Antibody variants against a bacterial thioesterase-like protein

An aspartate on one of the target's strands meets all three heavy-chain CDR loops of the starting antibody Fv, while the light chain rests on a nearby helix and loop. The target is a bacterial fluoroacetyl-CoA-specific thioesterase-like domain-containing protein. All structures and changes in binding described here come from computation, not experiment.

Target sequence: MKIGIKGDTSFTVTKEMLASQDGDDTLEVFSTPTMVLKIERTAALSVLPFMEEGYTMVGVKIDVQHTAATLEGMKVFVHTELIDISENGKFLTFKAEVSNEKGVIGTGTHVRAIVNKKRFMEKLRAAVSEG

Starting antibody: VH: EVQLVQSGAEVKKPGSSVKVSCKASGYTFNFGTIHWVRQAPGQGLEWIGEIYLKNGETNYNQKFKDRATLTVDKSTSTAYMELSSLRSEDTAVYYCARQTWDSKKGLTIIIWGQGTLVTVSS VL: DIQMTQSPSSVSASVGDRVTITCKASQGIRKALAWYQQKPGKSPKLLIYAVGYKASGVPSRFSDSGSGTDFTLTISSLQPEDFATYFCQQLGFTPYTFGGGTKVEIK

Computed backbone of the complex, before any changes:
Amino acid sequence: MKIGIKGDTSFTVTKEMLASQDGDDTLEVFSTPTMVLKIERTAALSVLPFMEEGYTMVGVKIDVQHTAATLEGMKVFVHTELIDISENGKFLTFKAEVSNEKGVIGTGTHVRAIVNKKRFMEKLRAAVSEG
Amino acid sequence: EVQLVQSGAEVKKPGSSVKVSCKASGYTFNFGTIHWVRQAPGQGLEWIGEIYLKNGETNYNQKFKDRATLTVDKSTSTAYMELSSLRSEDTAVYYCARQTWDSKKGLTIIIWGQGTLVTVSS
Amino acid sequence: DIQMTQSPSSVSASVGDRVTITCKASQGIRKALAWYQQKPGKSPKLLIYAVGYKASGVPSRFSDSGSGTDFTLTISSLQPEDFATYFCQQLGFTPYTFGGGTKVEIK
Repeated sequence: MKIGIKGDTSFTVTKEMLASQDGDDTLEVFSTPTMVLKIERTAALSVLPFMEEGYTMVGVKIDVQHTAATLEGMKVFVHTELIDISENGKFLTFKAEVSNEKGVIGTGTHVRAIVNKKRFMEKLRAAVSEG
Repeated sequence: EVQLVQSGAEVKKPGSSVKVSCKASGYTFNFGTIHWVRQAPGQGLEWIGEIYLKNGETNYNQKFKDRATLTVDKSTSTAYMELSSLRSEDTAVYYCARQTWDSKKGLTIIIWGQGTLVTVSS
Repeated sequence: DIQMTQSPSSVSASVGDRVTITCKASQGIRKALAWYQQKPGKSPKLLIYAVGYKASGVPSRFSDSGSGTDFTLTISSLQPEDFATYFCQQLGFTPYTFGGGTKVEIK
């Protein structure tokens, strides 16, 4: 796994992706929560081949600016790049740039932590069931 | 539907250069990565290099680094692979392939051009 | 460079047979492997990416497994359209080297 790994996804904005669908009566524009989801997904997919057996990633931090609106039916492009790996190899930092057909609509950073699937779930279930 | 259409077959003399083109039919040419791969007749596949369409960043197989040049012309939606100092062992079908991801399905998408036969003979 | 040793180089099989193809990497590549199908006169087609992630439209009879250095592609019940040459490619370290190929032929 190396700094510089790129992720690239695209999609057309659907009705389900609009701010008006996220539980608030707001504008019919591409929602910030969906943009965040797409950034997270793109970053995760970009490093998928380099994950060890039994390991996955969980989101730790997301810091994103949504700087332009996008209408239903427009295309959105999501670019991520792995820019840092922590010294112990656990934390991956990605930069993100999101654009539509007119230009950049969002920028930010995203941090994911590498965890062992079984150990993480066993620890979590034990902690929750502890009375 | 995105298609990659490559330039036609070429016959070259040793020592010359060839420039193979790879034209995309879609609106997303500033998106994803173009890989170049060759296949000598009856042989396996060999990765030459890649170019990232957003910013033109390239990575080359070290075997080809001094002879291969990958470029992109965004105005014509065309990627190019130029190979210089040709030898008979460079005779091969040259492919471009575009890699992107489908975020909805969580799958990679790789679309290949039809291939360009380059024959190097004296 | 990482050497990808693919075996067998060819296999003769009948429709309905199970076919197993292996790739061994000269060093660990975790799950950074792709499988391709190539029919005569055609460009390669992606089958499976990063172990277990099948490309769109790839039939359920295709599966793979492995991690580290040892990888396997399995066709559970061979169909007429599956007679082709199959390649693996490692994606862990540049150059992204390919295996030598496995030609699956009608018996």

Numbering runs sequentially along each chain, not by an antibody scheme. Each variant is made from and compared with the current lead, initially the starting antibody.

Heavy-chain K54, in CDR-H2, lies against target H79 and forms a salt bridge with target E97. What does K54R do? Predicted binding is much weaker. The variant cannot be placed reliably on the target, so contacts offer no explanation, but positive charge alone is apparently not enough.

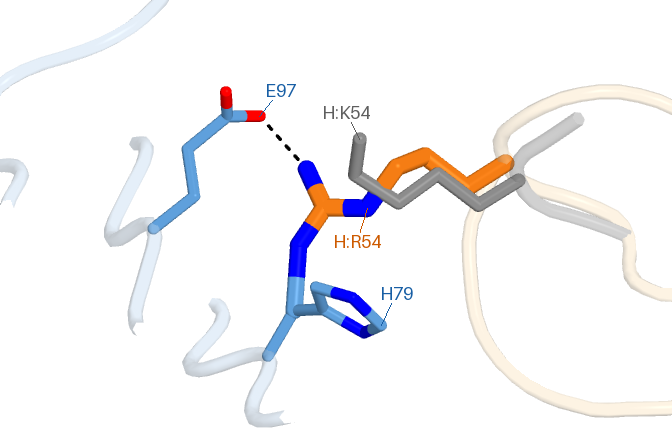
Heavy-chain K54R, with the old side chain in gray, the new one in orange, and target H79 and E97 in blue. In every panel, a dashed line is a polar contact in that particular model; the text counts only contacts that most of the models share.

What follows from heavy-chain G106N, at a CDR-H3 glycine that only grazes target R41 and L45? The modelled interface deteriorates sharply, leaving no dependable structure. The loop may need glycine's small size or backbone freedom.

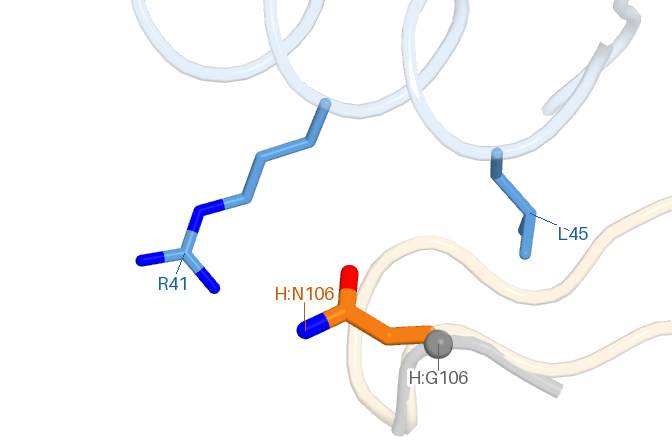
Heavy-chain G106N beside target R41 and L45.

How does heavy-chain K54L fare, putting a hydrophobic residue where lysine meets target H79 and E97? Predicted affinity decreases greatly, and the binding geometry is uncertain. Since arginine and leucine both do poorly, the position probably needs lysine's charge and shape together.

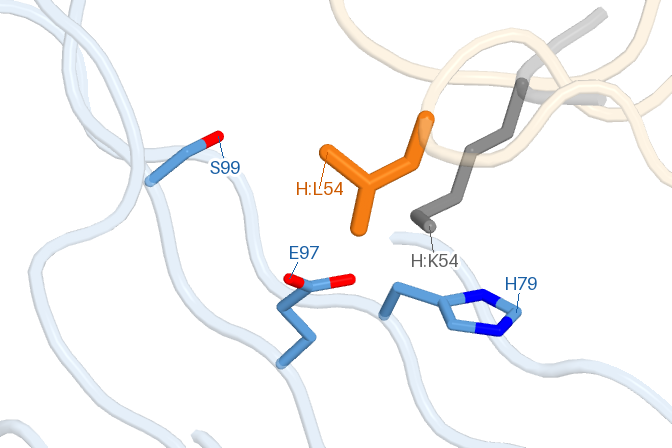
Heavy-chain K54L with target H79, E97 and S99.

Heavy-chain E57, in CDR-H2, makes a salt bridge with target K6. What if E57D shortens it? Predicted binding is essentially unchanged, and the current lead keeps glutamate. Aspartate preserves the bridge, suggesting that either acid serves, although light-chain K31 loses its packing against target E53.

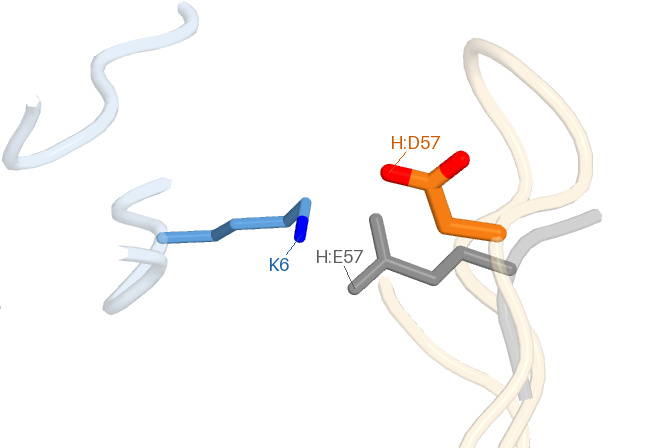
Heavy-chain E57D next to target K6.

Heavy-chain K104, in CDR-H3, brushes target K38. What happens when K104D reverses its charge? Predicted binding is much stronger, and this variant becomes the current lead. The aspartate forms salt bridges with target K38 and R41, and heavy-chain S103 settles against that arginine. Attraction has probably replaced repulsion at this basic stretch of helix.

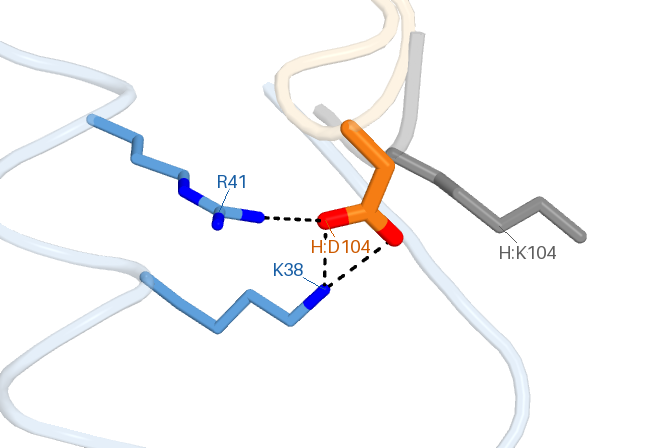
Heavy-chain K104D with target K38 and R41.

Light-chain R30, in CDR-L1, lies against target F50 and E52, hydrogen bonding to the former's backbone and forming a salt bridge with the latter. What does R30H change? Predicted affinity stays about level, so the mutation is not kept. Histidine still touches target F50 and hydrogen bonds to E52, which may be compensation enough, though light-chain A32 stops packing against target P49.

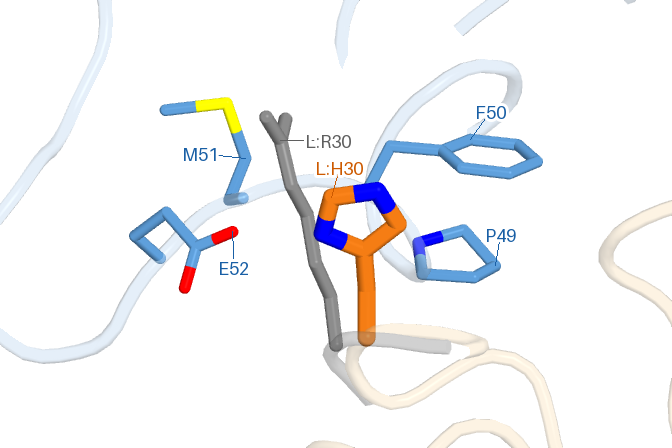
Light-chain R30H alongside target P49, F50, M51 and E52.

What is the effect of light-chain Y53D, where a CDR-L2 tyrosine rests on target L48? The modelled interaction gets far weaker. No trustworthy arrangement emerges, but a short, charged side chain is plausibly a poor cover for a leucine.

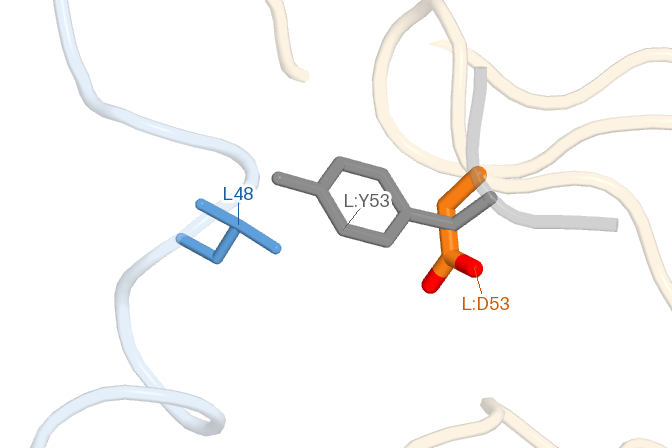
Light-chain Y53D near target L48.

Heavy-chain W101, in CDR-H3, contacts target G7, D8 and L45 and shares a backbone hydrogen bond with D8. How does W101R compare? Predicted binding is greatly reduced. Arginine makes backbone bonds to target D8 and S10 but loses the packing, and heavy-chain S103 and D104 lose their hold on target R41. A charge seems ill suited to this partly hydrophobic spot.

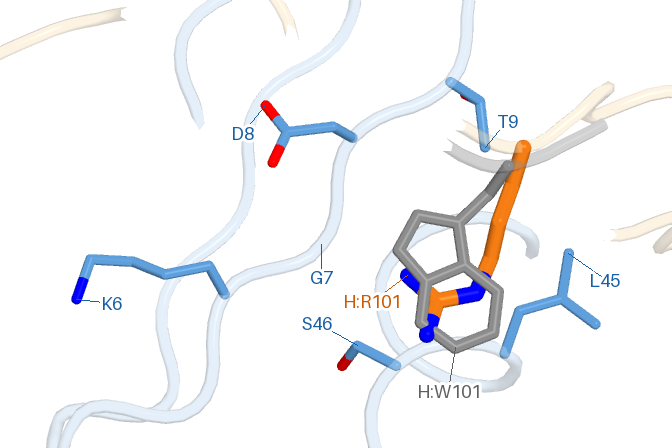
Heavy-chain W101R among target G7, D8, T9 and L45.

Heavy-chain F31, in CDR-H1, spreads across target D8, T9, S10, F77 and H79. What comes of F31R? Predicted affinity decreases steeply, with no reliable complex to inspect. Arginine probably cannot replace a flat, nonpolar ring on these strands.

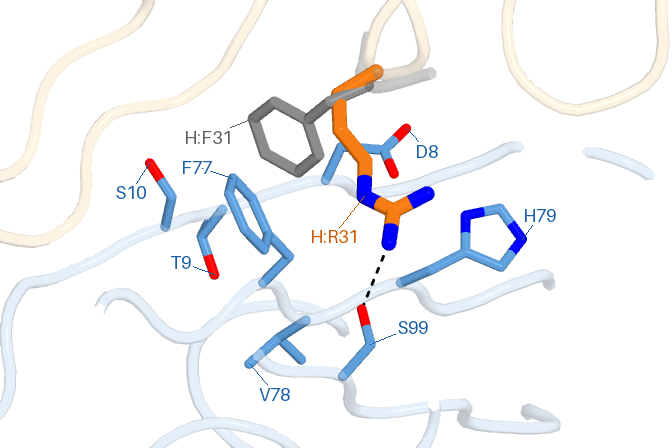
Heavy-chain F31R with target D8, T9, S10, F77 and H79.

What if heavy-chain E57Y puts an aromatic ring in place of the acid paired with target K6? Predicted binding is much weaker, and the antibody's placement is unclear. Losing the charge is a likely cause, perhaps compounded by the added bulk.

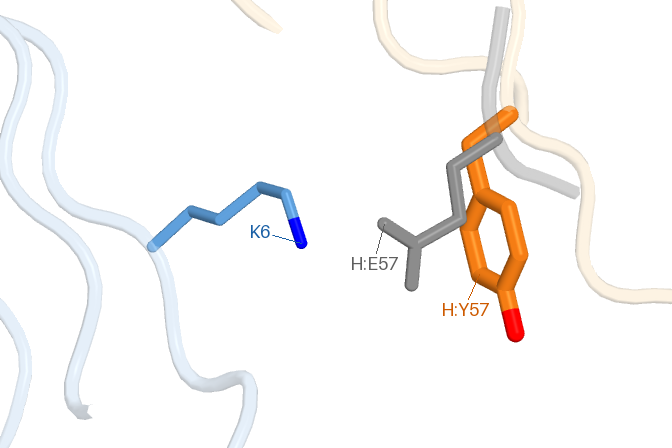
Heavy-chain E57Y beside target K6.

And if heavy-chain E57P replaces that same partner of target K6 with proline? The modelled interaction gets weaker, though less so than with tyrosine. Proline makes no lasting contact with the target. Together, the mutations here suggest that an acid matters more than its exact length.

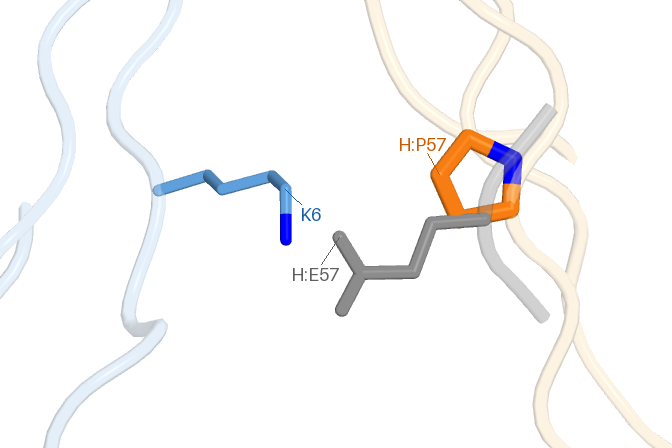
Heavy-chain E57P beside target K6.

Heavy-chain T100, in CDR-H3, only skims target D8. What does T100R do next to that acid? The modelled interface deteriorates markedly. Arginine also hardly reaches the aspartate, while the backbone of heavy-chain S103 gains a hydrogen bond to target R41. These contacts do not explain the loss.

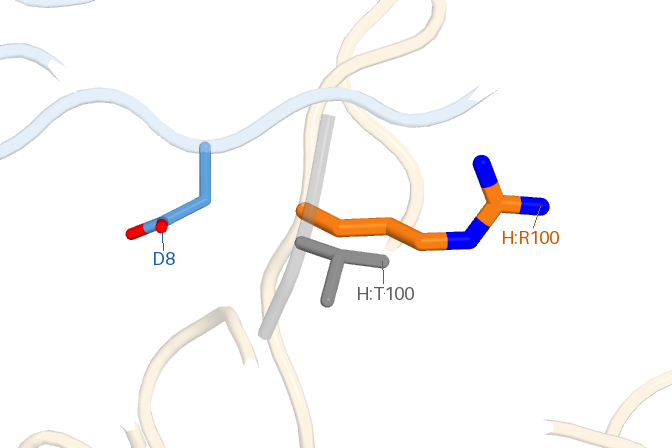
Heavy-chain T100R near target D8.

How does heavy-chain W101L fare, shrinking the side chain that meets target G7, D8 and L45? Predicted binding is improved, making this the current lead. Leucine fits against target G7, L45 and S46, keeps the backbone bond to D8 and adds one from its backbone to T9. Heavy-chain T28 and F31 lose contact with target F77 and H79, respectively. A smaller hydrophobic residue may seat the loop better between strand and helix.

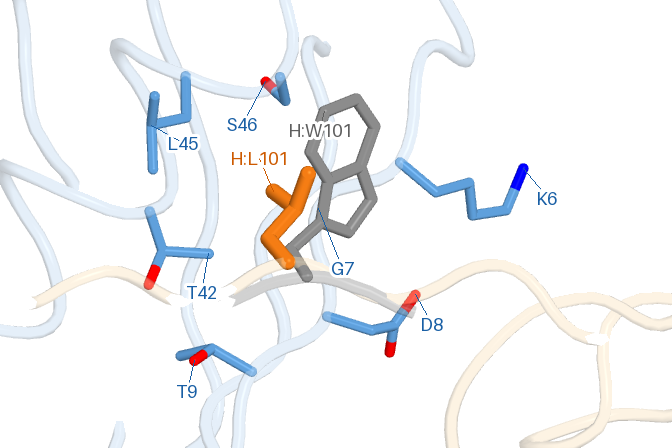
Heavy-chain W101L among target G7, D8, T9, L45 and S46.

Heavy-chain S103, in CDR-H3, sits against target T9 and R41. What follows from S103V? Predicted affinity increases, and the mutation joins the current lead. Valine keeps both contacts and adds target T42, while heavy-chain L101 now packs against target D8. The branched, nonpolar side chain likely fills the space more fully.

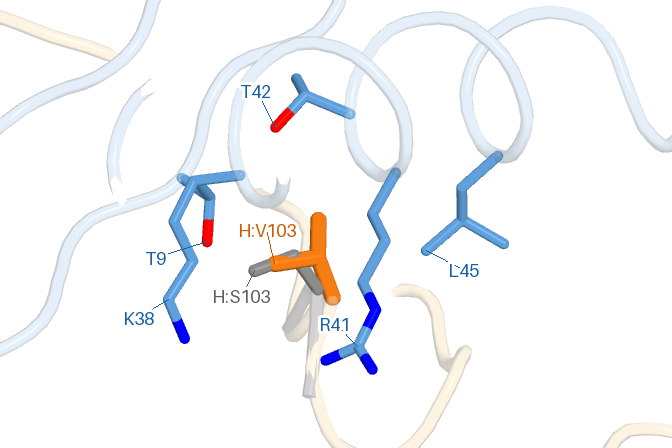
Heavy-chain S103V with target T9, R41 and T42.

Heavy-chain D102, in the same loop, has only glancing contact with target T9 and L45. What does D102T bring? Predicted binding is sharply reduced. Threonine has no stable target contact, heavy-chain L101 trades its hydrogen bond to target T9 for packing, and heavy-chain V103 loses target R41 and T42. The aspartate may shape the loop for its neighbours.

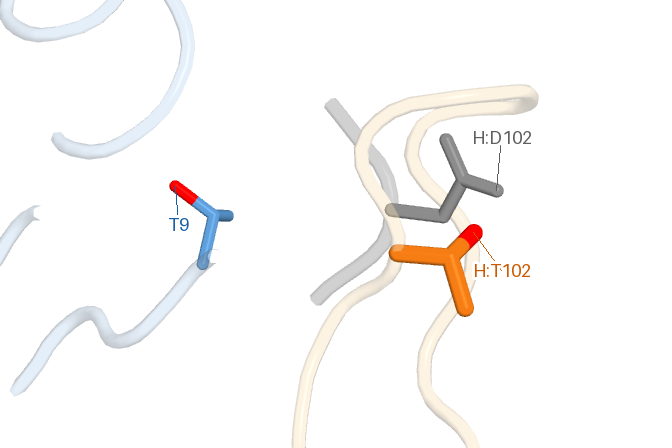
Heavy-chain D102T near target T9.

Heavy-chain L101 nestles against target G7, D8, L45 and S46. What happens with the polar mutation L101Q? The modelled interaction gets weaker. Glutamine adds a hydrogen bond to the backbone of target D8 but loses S46, while heavy-chain T28 regains target F77. The extra bond probably does not repay the cost of burying an amide.

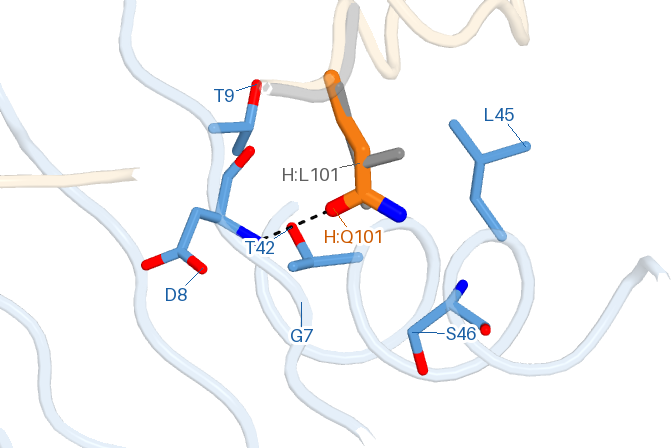
Heavy-chain L101Q among target G7, D8, L45 and S46.

Heavy-chain Y52, in CDR-H2, leans on target K6 and D8 and hydrogen bonds to the aspartate. How does Y52V compare? Predicted binding is far weaker. Valine touches only target K6, and heavy-chain F31 loses target T9. Tyrosine's reach and hydroxyl appear necessary to engage the aspartate.

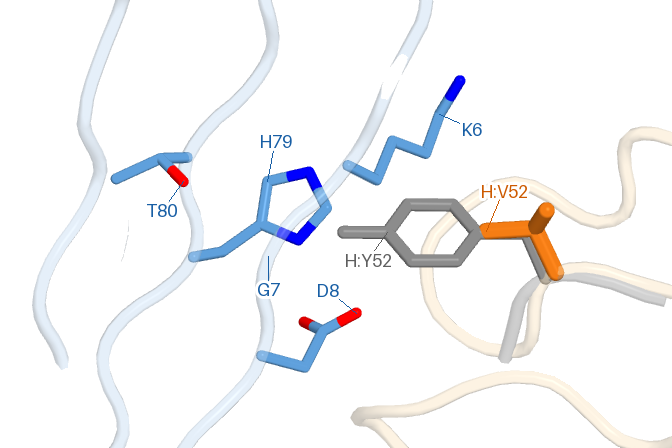
Heavy-chain Y52V with target K6, D8 and H79.

The best design overall carries heavy-chain W101L/S103V/K104D, and its predicted binding is much stronger than that of the starting antibody.

Final antibody: VH: EVQLVQSGAEVKKPGSSVKVSCKASGYTFNFGTIHWVRQAPGQGLEWIGEIYLKNGETNYNQKFKDRATLTVDKSTSTAYMELSSLRSEDTAVYYCARQTLDVDKGLTIIIWGQGTLVTVSS VL: DIQMTQSPSSVSASVGDRVTITCKASQGIRKALAWYQQKPGKSPKLLIYAVGYKASGVPSRFSDSGSGTDFTLTISSLQPEDFATYFCQQLGFTPYTFGGGTKVEIK

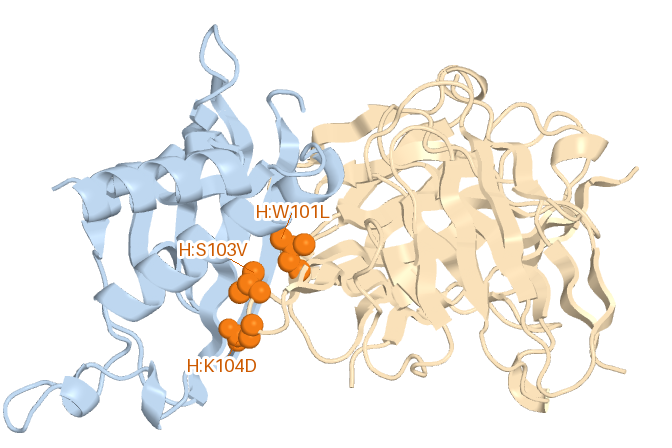
The whole final complex, with the target in pale blue, the antibody in pale orange and the side chains that differ from the start as orange spheres.

Against this target, the predictions favor a CDR-H3 with a medium-sized hydrophobic residue at heavy-chain 101, its backbone bonded to target D8 and T9. They also favor a small nonpolar branch at heavy-chain 103 and an acid at 104 facing target K38 and R41. On the target's strands, they favor heavy-chain aromatics at 31 and 52, lysine at 54 for target E97, and either acid at 57 for target K6. Light-chain K31 and A32 hold the backbone of target P49, light-chain Y53 covers target L48, and light-chain 30 accepts arginine or histidine.

The predictions argue against putting charge at heavy-chain 31 or 101 or light-chain 53, removing the CDR-H2 salt bridges, or shrinking heavy-chain Y52. They also favor keeping heavy-chain T100, D102 and G106, which scarcely meet the target, yet where each mutation tried greatly reduces predicted binding.